User: A phenylalanine sits on a strand of my target, a YubB ferredoxin-like domain-containing protein, beneath a helix of my minibinder. How do mutations change this interface?

Target: MSPRQWGFDPNSGGSKIPPNVKTDVEKRIFALAEKEFKGKYTRLEIRFRSQFCYIDAYTEPVLTEGWPPDDWSESREEYAERLRNTPTHLCRLRYFGNDEWGFAFYTYSHEKYELSMYDDGQFTGTPERAFLISAGAYLNE

Starting binder: SFEEILKDLSSEESLKIFSERMKEIKDDNYFASFFKVYSEFMEEYGVSFTSDNISQYVINAIKLMVAFDRYEMR

Predicted structure:
Amino acid sequence: MSPRQWGFDPNSGGSKIPPNVKTDVEKRIFALAEKEFKGKYTRLEIRFRSQFCYIDAYTEPVLTEGWPPDDWSESREEYAERLRNTPTHLCRLRYFGNDEWGFAFYTYSHEKYELSMYDDGQFTGTPERAFLISAGAYLNE
Amino acid sequence: SFEEILKDLSSEESLKIFSERMKEIKDDNYFASFFKVYSEFMEEYGVSFTSDNISQYVINAIKLMVAFDRYEMR
Repeated sequence: MSPRQWGFDPNSGGSKIPPNVKTDVEKRIFALAEKEFKGKYTRLEIRFRSQFCYIDAYTEPVLTEGWPPDDWSESREEYAERLRNTPTHLCRLRYFGNDEWGFAFYTYSHEKYELSMYDDGQFTGTPERAFLISAGAYLNE
Repeated sequence: SFEEILKDLSSEESLKIFSERMKEIKDDNYFASFFKVYSEFMEEYGVSFTSDNISQYVINAIKLMVAFDRYEMR
């Protein structure tokens, strides 16, 4: 029995992600992205490190007319290519076993992942629920 | 509606006020601090956090957090 019922901290701990769970999460997230966010990203990158799963999206940039300015160090083409290769960090998931995952957003202003809650008020949930919230916030602009 | 409130709170003017309020909150937990300030602003619109509106309330908080992060990056 997990100690989650007595002093559970969704912002620490977790369990190393087994290989079969890694494969399962990848399949689930790629399927969900294709279903709900088709055309909103060019590539998804899912990486695992111990208890963590990191999900990034790459997008085709929509450049402002006249940007970059003439004195900018990059051409418009170089700038677009840099943006194409710059990921948007969607979320980090923390594994607690039994398909229970913590959820964190990346704050660019603080350069770190910050714990968030799911839209049911819980601090654990499924990879799909975390992806819908994060991709919904970042990719449906 | 939640959509109208989110649009209003995401304006540069509102995010400036939000930023000043965040500086007044002393809490080690970023999300807890953010959610507290968000809830204060929502009360000004007459919207309280309830079991009936939790999903939209939290989704909009997270969307605002993304907008606020972008504002802080400016």

Expert: That residue is the target's F105. The binder's fourth helix runs across it, reaching from the target's D119 loop to Y108 and S109, while binder Y30 and F31 join from the third helix. All structures and binding changes here are predicted, not measured. Each variant is compared with the parent, the best design so far.

User: Would S to M at position 55, with E to V at position 72, be expected to raise or lower binding?

Expert: Lower it sharply, most likely. Binder S55 hydrogen-bonds to target D119, whereas methionine only rests against it. V72 leans on target S109, and the salt bridge from binder R70 to target E141 disappears. Either mutation could be responsible.

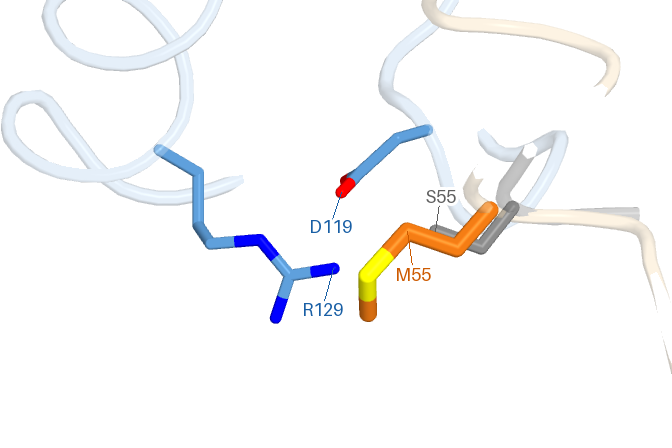
S to M at position 55 near D119 and R129, with the old side chain gray, the new one orange and target residues blue. Throughout, dashed lines are the polar contacts of just the one model drawn; a bond that most other predictions lack is treated as absent in the text.

User: True or false: with D to N at position 69, predicted binding falls below the parent's.

Expert: True, far below. Binder D69 hydrogen-bonds to the backbone of target Y108 and S109, and to the S109 side chain. Asparagine bonds to Y138 and the Y106 backbone instead, and the R70 salt bridge goes. That loop probably suits a carboxylate, whose oxygens both accept hydrogen bonds.

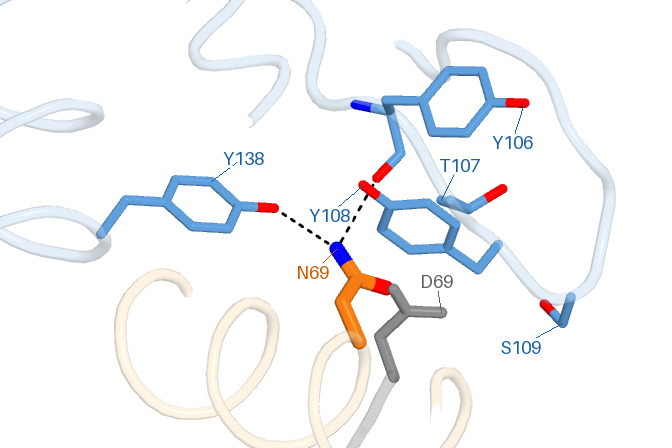
D to N at position 69, with target Y106, Y108, S109 and Y138.

User: Consider E to Y at position 72. Does it raise, lower or preserve binding?

Expert: It lowers predicted binding greatly. Binder E72 only grazes target S109, yet with tyrosine the complex cannot be modelled reliably. So faint a contact doesn't explain the loss.

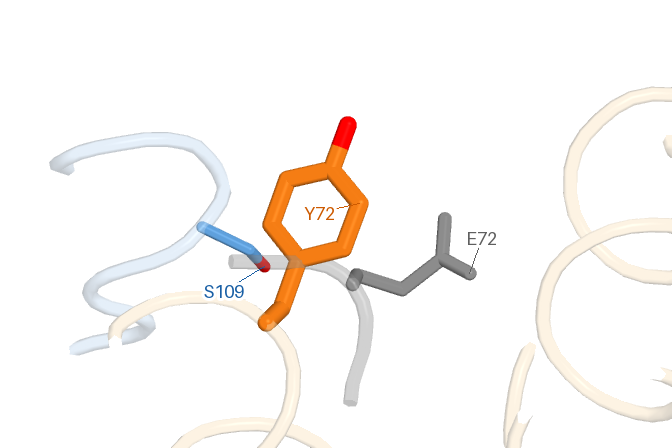
E to Y at position 72, beside target S109.

User: Does S to K at position 55 improve binding, or is it a liability?

Expert: Neither; it's predicted to be neutral. Lysine lies against target D119 without serine's hydrogen bonds, so those seem dispensable, though a positive charge near the aspartate may compensate. The parent keeps serine.

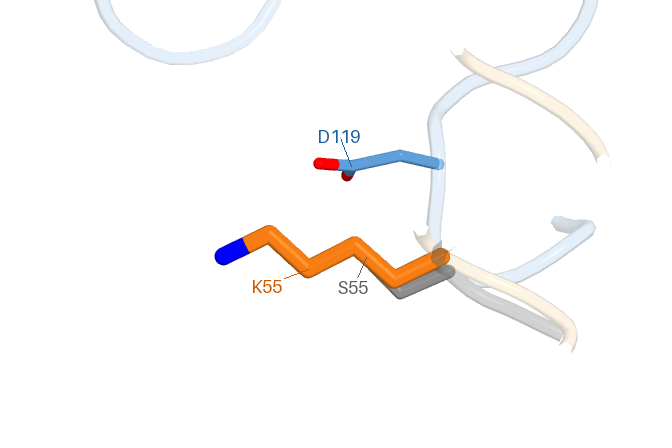
S to K at position 55, beside target D119.

User: Should I prioritize S to Y at position 55 with R to K at position 70?

Expert: No, predicted binding falls steeply. Tyrosine trades the hydrogen bonds for contact with target D119 and D120, while the shorter K70 loses the salt bridge to E141. Either change could be costly.

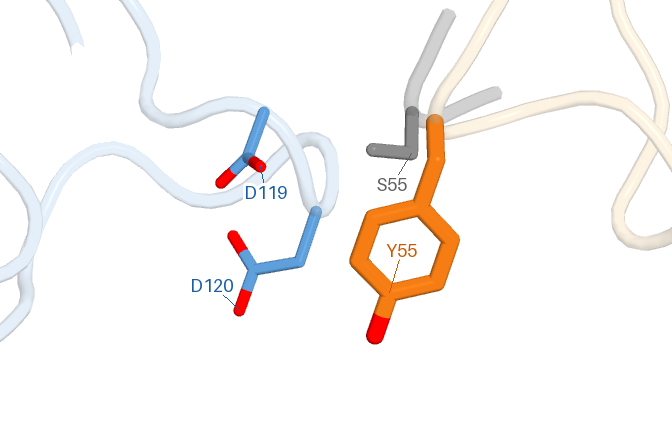
S to Y at position 55, with target D119 and D120.

User: Would the binder bind better or worse after T to S at position 50 and I to V at position 54?

Expert: Neither, it should be similar in the model. Binder position 50 is in a loop with no lasting target contact. Valine keeps isoleucine's contact with target D120 but loses G121, apparently harmlessly. The parent stays.

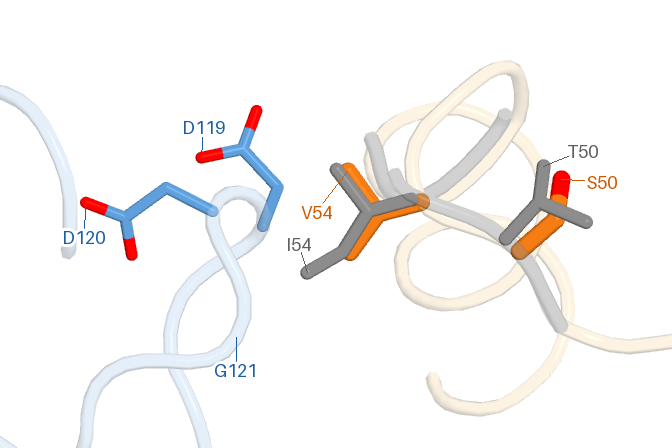
I to V at position 54 and T to S at position 50, with target D119, D120 and G121.

User: Would I to R at position 54 be expected to raise or lower binding?

Expert: Lower it, most likely. Arginine touches target D120 and hydrogen-bonds to its backbone, but forms no salt bridge. It leaves G121, as valine does, so the cost may come from its length and charge.

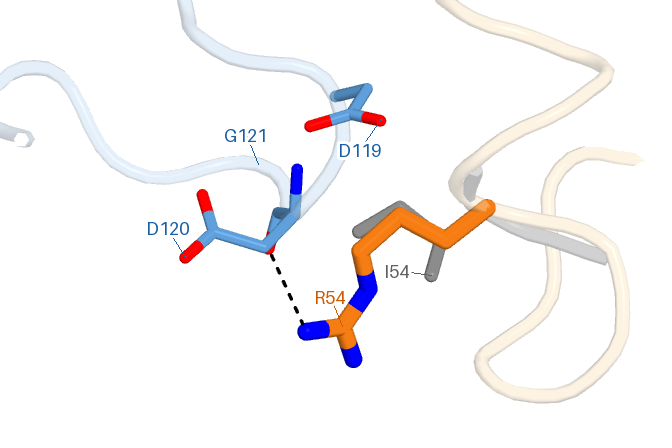
I to R at position 54, with target D119, D120 and G121.

User: True or false: V to W at position 58 with V to D at position 66 weakens predicted binding.

Expert: True, severely, and no dependable placement emerges. In the parent, V58 sits against target M117 and D119, and V66 against F105 and Y138. Tryptophan may crowd the first spot, or aspartate may bury a charge among the aromatic rings.

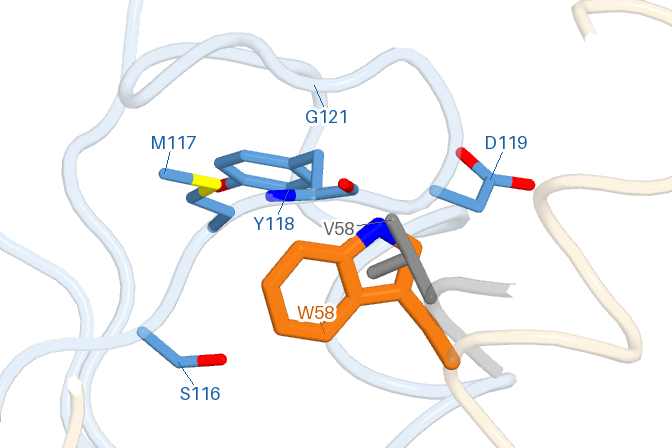
V to W at position 58, with target M117, Y118 and D119.

User: Consider D to T at position 69 with E to Q at position 72. Is binding raised, lowered or preserved?

Expert: Greatly lowered, by prediction, with the binder's position left uncertain. Threonine lacks the carboxylate that holds the target's Y108 and S109, which fits the asparagine result, but Q72 may contribute too.

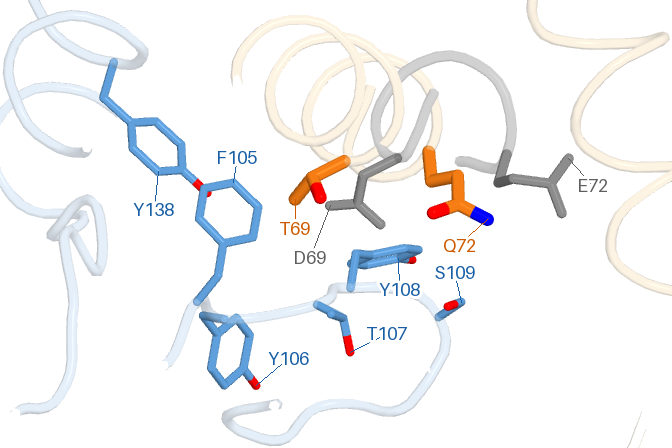
D to T at position 69 and E to Q at position 72, with target T107, Y108 and S109.

User: Is S to G at position 14 with M to R at position 73 an improvement or a liability?

Expert: A predicted liability. Binder M73 touches target Y108 and S109, while arginine retains only Y108. Position 14 makes no stable target contact, but glycine could loosen the binder's second helix, so the cause is unresolved.

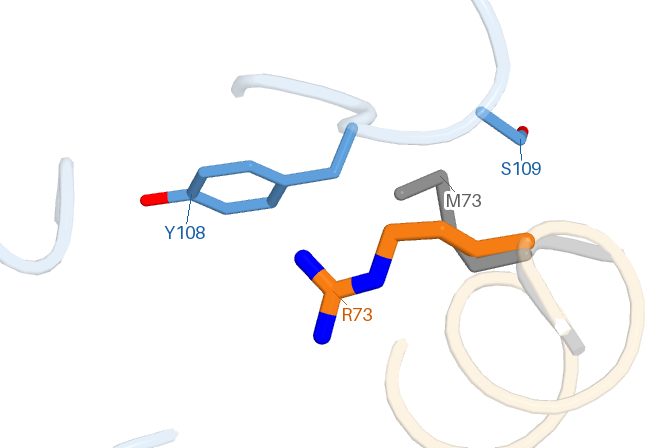
M to R at position 73, with target Y108 and S109.

User: Should I prioritize I to K at position 54?

Expert: No, expected binding falls. Like arginine, lysine gives up target G121 and hydrogen-bonds to the D120 backbone. Although this loop is acidic, position 54 seems better served by a compact, nonpolar side chain.

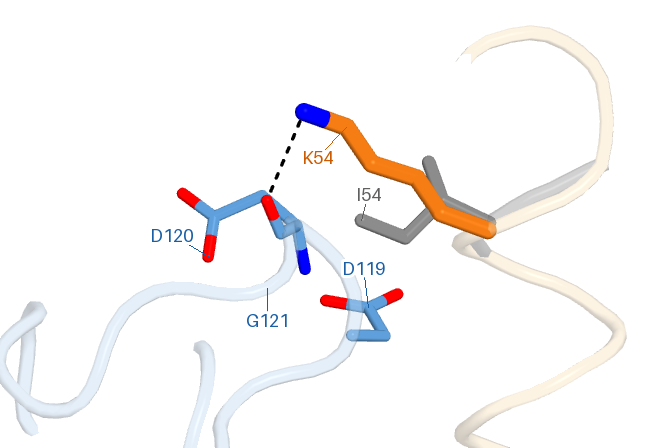
I to K at position 54, with target D119, D120 and G121.

User: Is binding better or worse after F to Y at position 31 and V to Q at position 66?

Expert: Much worse, the prediction says, with no trustworthy arrangement of the complex. The parent's F31 meets target S116 and M117, and V66 meets F105 and Y138. Both mutations add polar groups to largely greasy contacts, a plausible cost at either position.

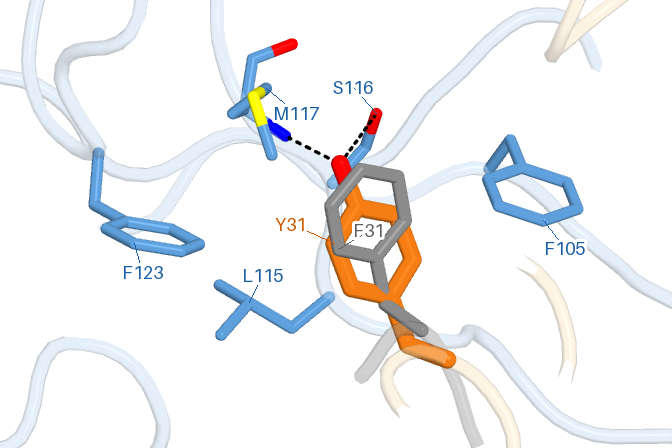
F to Y at position 31, with target L115, S116, M117 and F123.

User: Would I to M at position 62 with K to Y at position 63 be expected to raise or lower binding?

Expert: Lower it, most likely. M62 keeps isoleucine's partners, target F105 and I133. Y63 adds target G136 to lysine's A137 contact, and binder F31 gains F123. These broader contacts don't account for the decline.

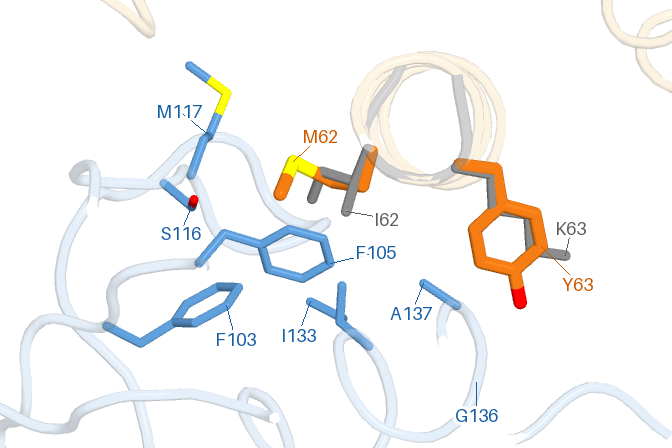
I to M at position 62 and K to Y at position 63, with target F105, I133, G136 and A137.

User: True or false: with M to R at position 65, the binder no longer binds as well as the parent.

Expert: False; it's predicted to bind better. Arginine preserves methionine's contact with target F105 and adds hydrogen bonds to the backbone of E114 and L115. Its hydrocarbon stem probably stands in for methionine while its tip reaches the strand's carbonyls. This variant becomes the parent.

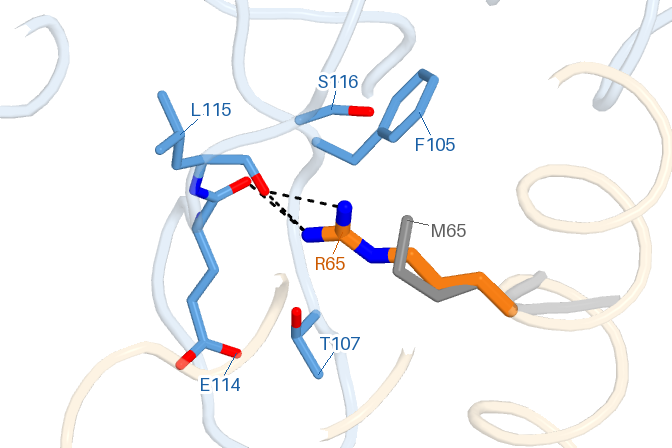
M to R at position 65, with target F105, E114 and L115.

User: Consider F to L at position 31 with I to N at position 54. Does that raise, lower or preserve binding?

Expert: It lowers modelled binding substantially. L31 touches target L115 instead of S116 and M117, while N54 still meets D120. Binder R65 swaps its backbone hydrogen bonds for one to target T107. The ring may help seat R65, though the asparagine clouds that inference.

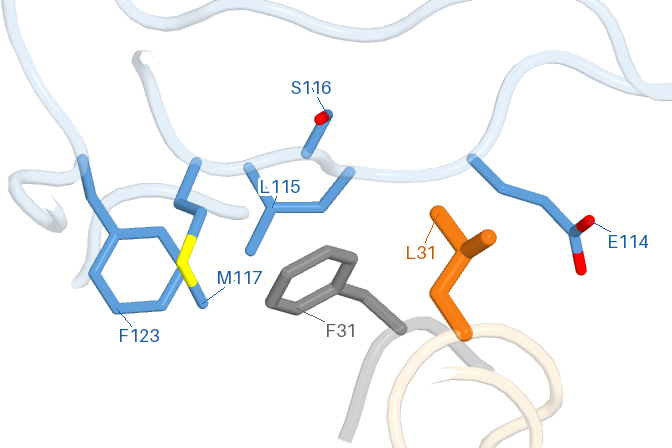
F to L at position 31, with target L115, S116 and M117.

User: Does I to H at position 54 with D to I at position 69 improve binding, or is it a liability?

Expert: It's a major predicted liability, leaving the binding mode unclear. Isoleucine's side chain cannot reproduce aspartate's hydrogen bonds to target Y108 and S109, and histidine brings polar bulk beside D120. Their effects can't be separated.

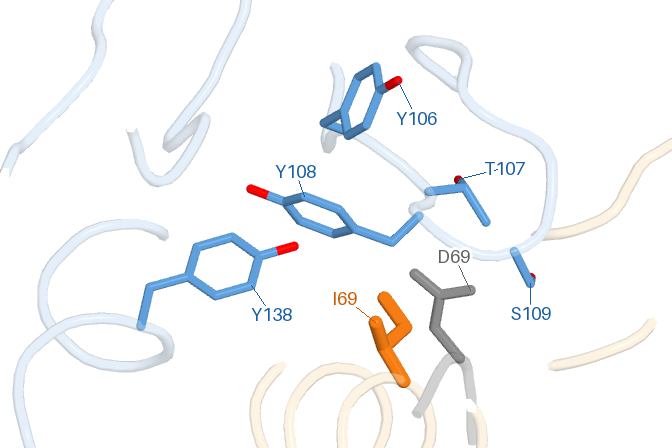
D to I at position 69, with target T107, Y108 and S109.

User: Should I prioritize F to M at position 31 with I to F at position 59?

Expert: No, predicted binding drops heavily. M31 loses target M117 and only brushes L115 and S116. F59 adds target I133 to its D119 contact, and R65 gains a salt bridge with E114. Losing the ring at 31 may outweigh those gains, or F59 may fit poorly.

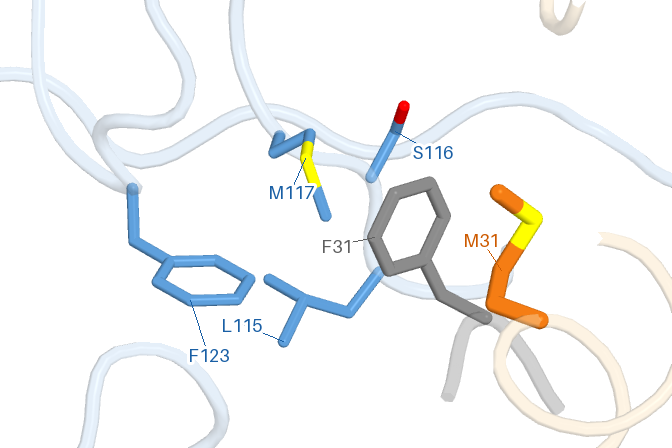
F to M at position 31, with target L115, S116 and M117.

User: Would binding be better or worse after T to S at position 50 and A to M at position 61?

Expert: Better, as predicted. Neither position holds a steady target contact before or after, so contacts offer no explanation. Methionine might firm up the binder's fourth helix, but neither mutation appears alone. Both pass into the new parent.

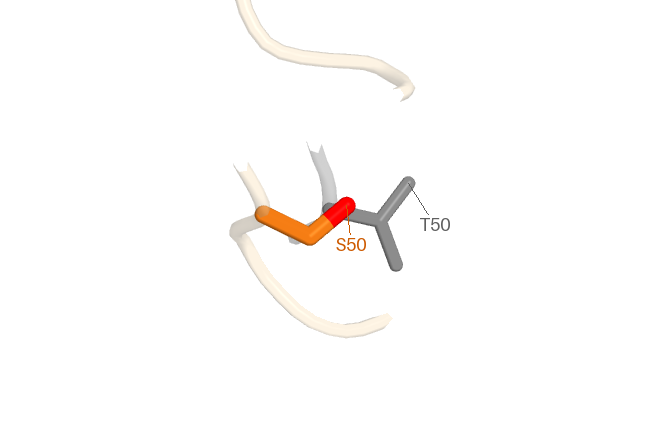
T to S at position 50, with no target residue near enough to draw.

User: Would I to V at position 54 alone be expected to raise or lower binding?

Expert: Neither; it would likely leave binding unchanged. Valine again keeps target D120 and loses G121, suggesting that isoleucine's extra carbon adds little. The parent keeps I54.

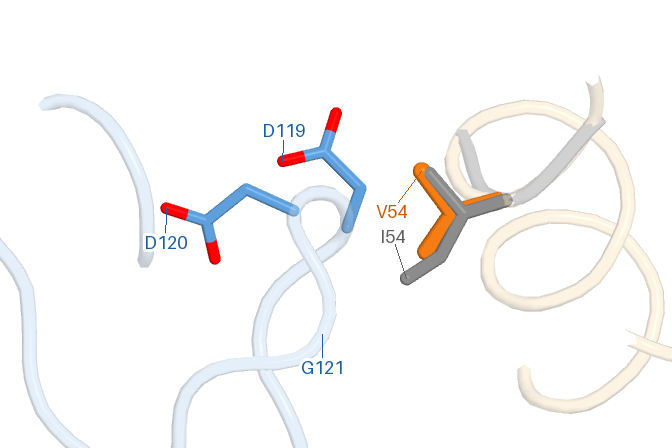
I to V at position 54, with target D119, D120 and G121.

User: Which design is best overall?

Expert: The one carrying T to S at position 50, A to M at position 61 and M to R at position 65. Its interface is confidently modelled, and it is predicted to bind far better than the start.

Final binder: SFEEILKDLSSEESLKIFSERMKEIKDDNYFASFFKVYSEFMEEYGVSFSSDNISQYVINMIKLRVAFDRYEMR

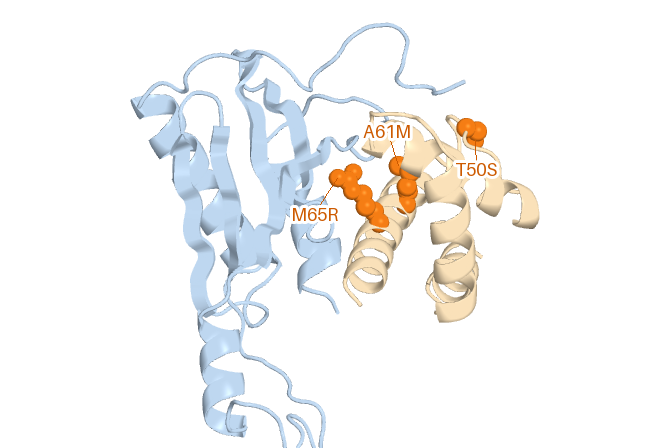
The final complex, target pale blue and binder pale orange, with side chains that differ from the start as orange spheres.

User: What does this target want from a binder?

Expert: The predictions favor a nonpolar center with well-placed polar anchors. The clearest evidence supports binder D69 bonding to the target's Y108 and S109, and R65 lying on F105 while reaching the E114 and L115 backbone. Position 54 prefers isoleucine or valine against target D120, while 55 accepts serine or lysine beside D119.

In the center, binder F31 meets target L115, M117 and F123, V58 meets M117, I62 meets F105 and I133, and V66 meets Y138. Around it, binder R70 pairs with target E141, M73 covers Y108, and Y30 rests on T107, H110 and E114. These look worth keeping, though they change only in pairs or, for Y30, never. Binder S50 and M61 help as a pair for unclear reasons.

The predictions argue against replacing D69, even with asparagine, against long positive side chains at 54, and against tyrosine at 72. More tentatively, they disfavor replacing F31, adding bulk at 58 or putting polar groups at 66.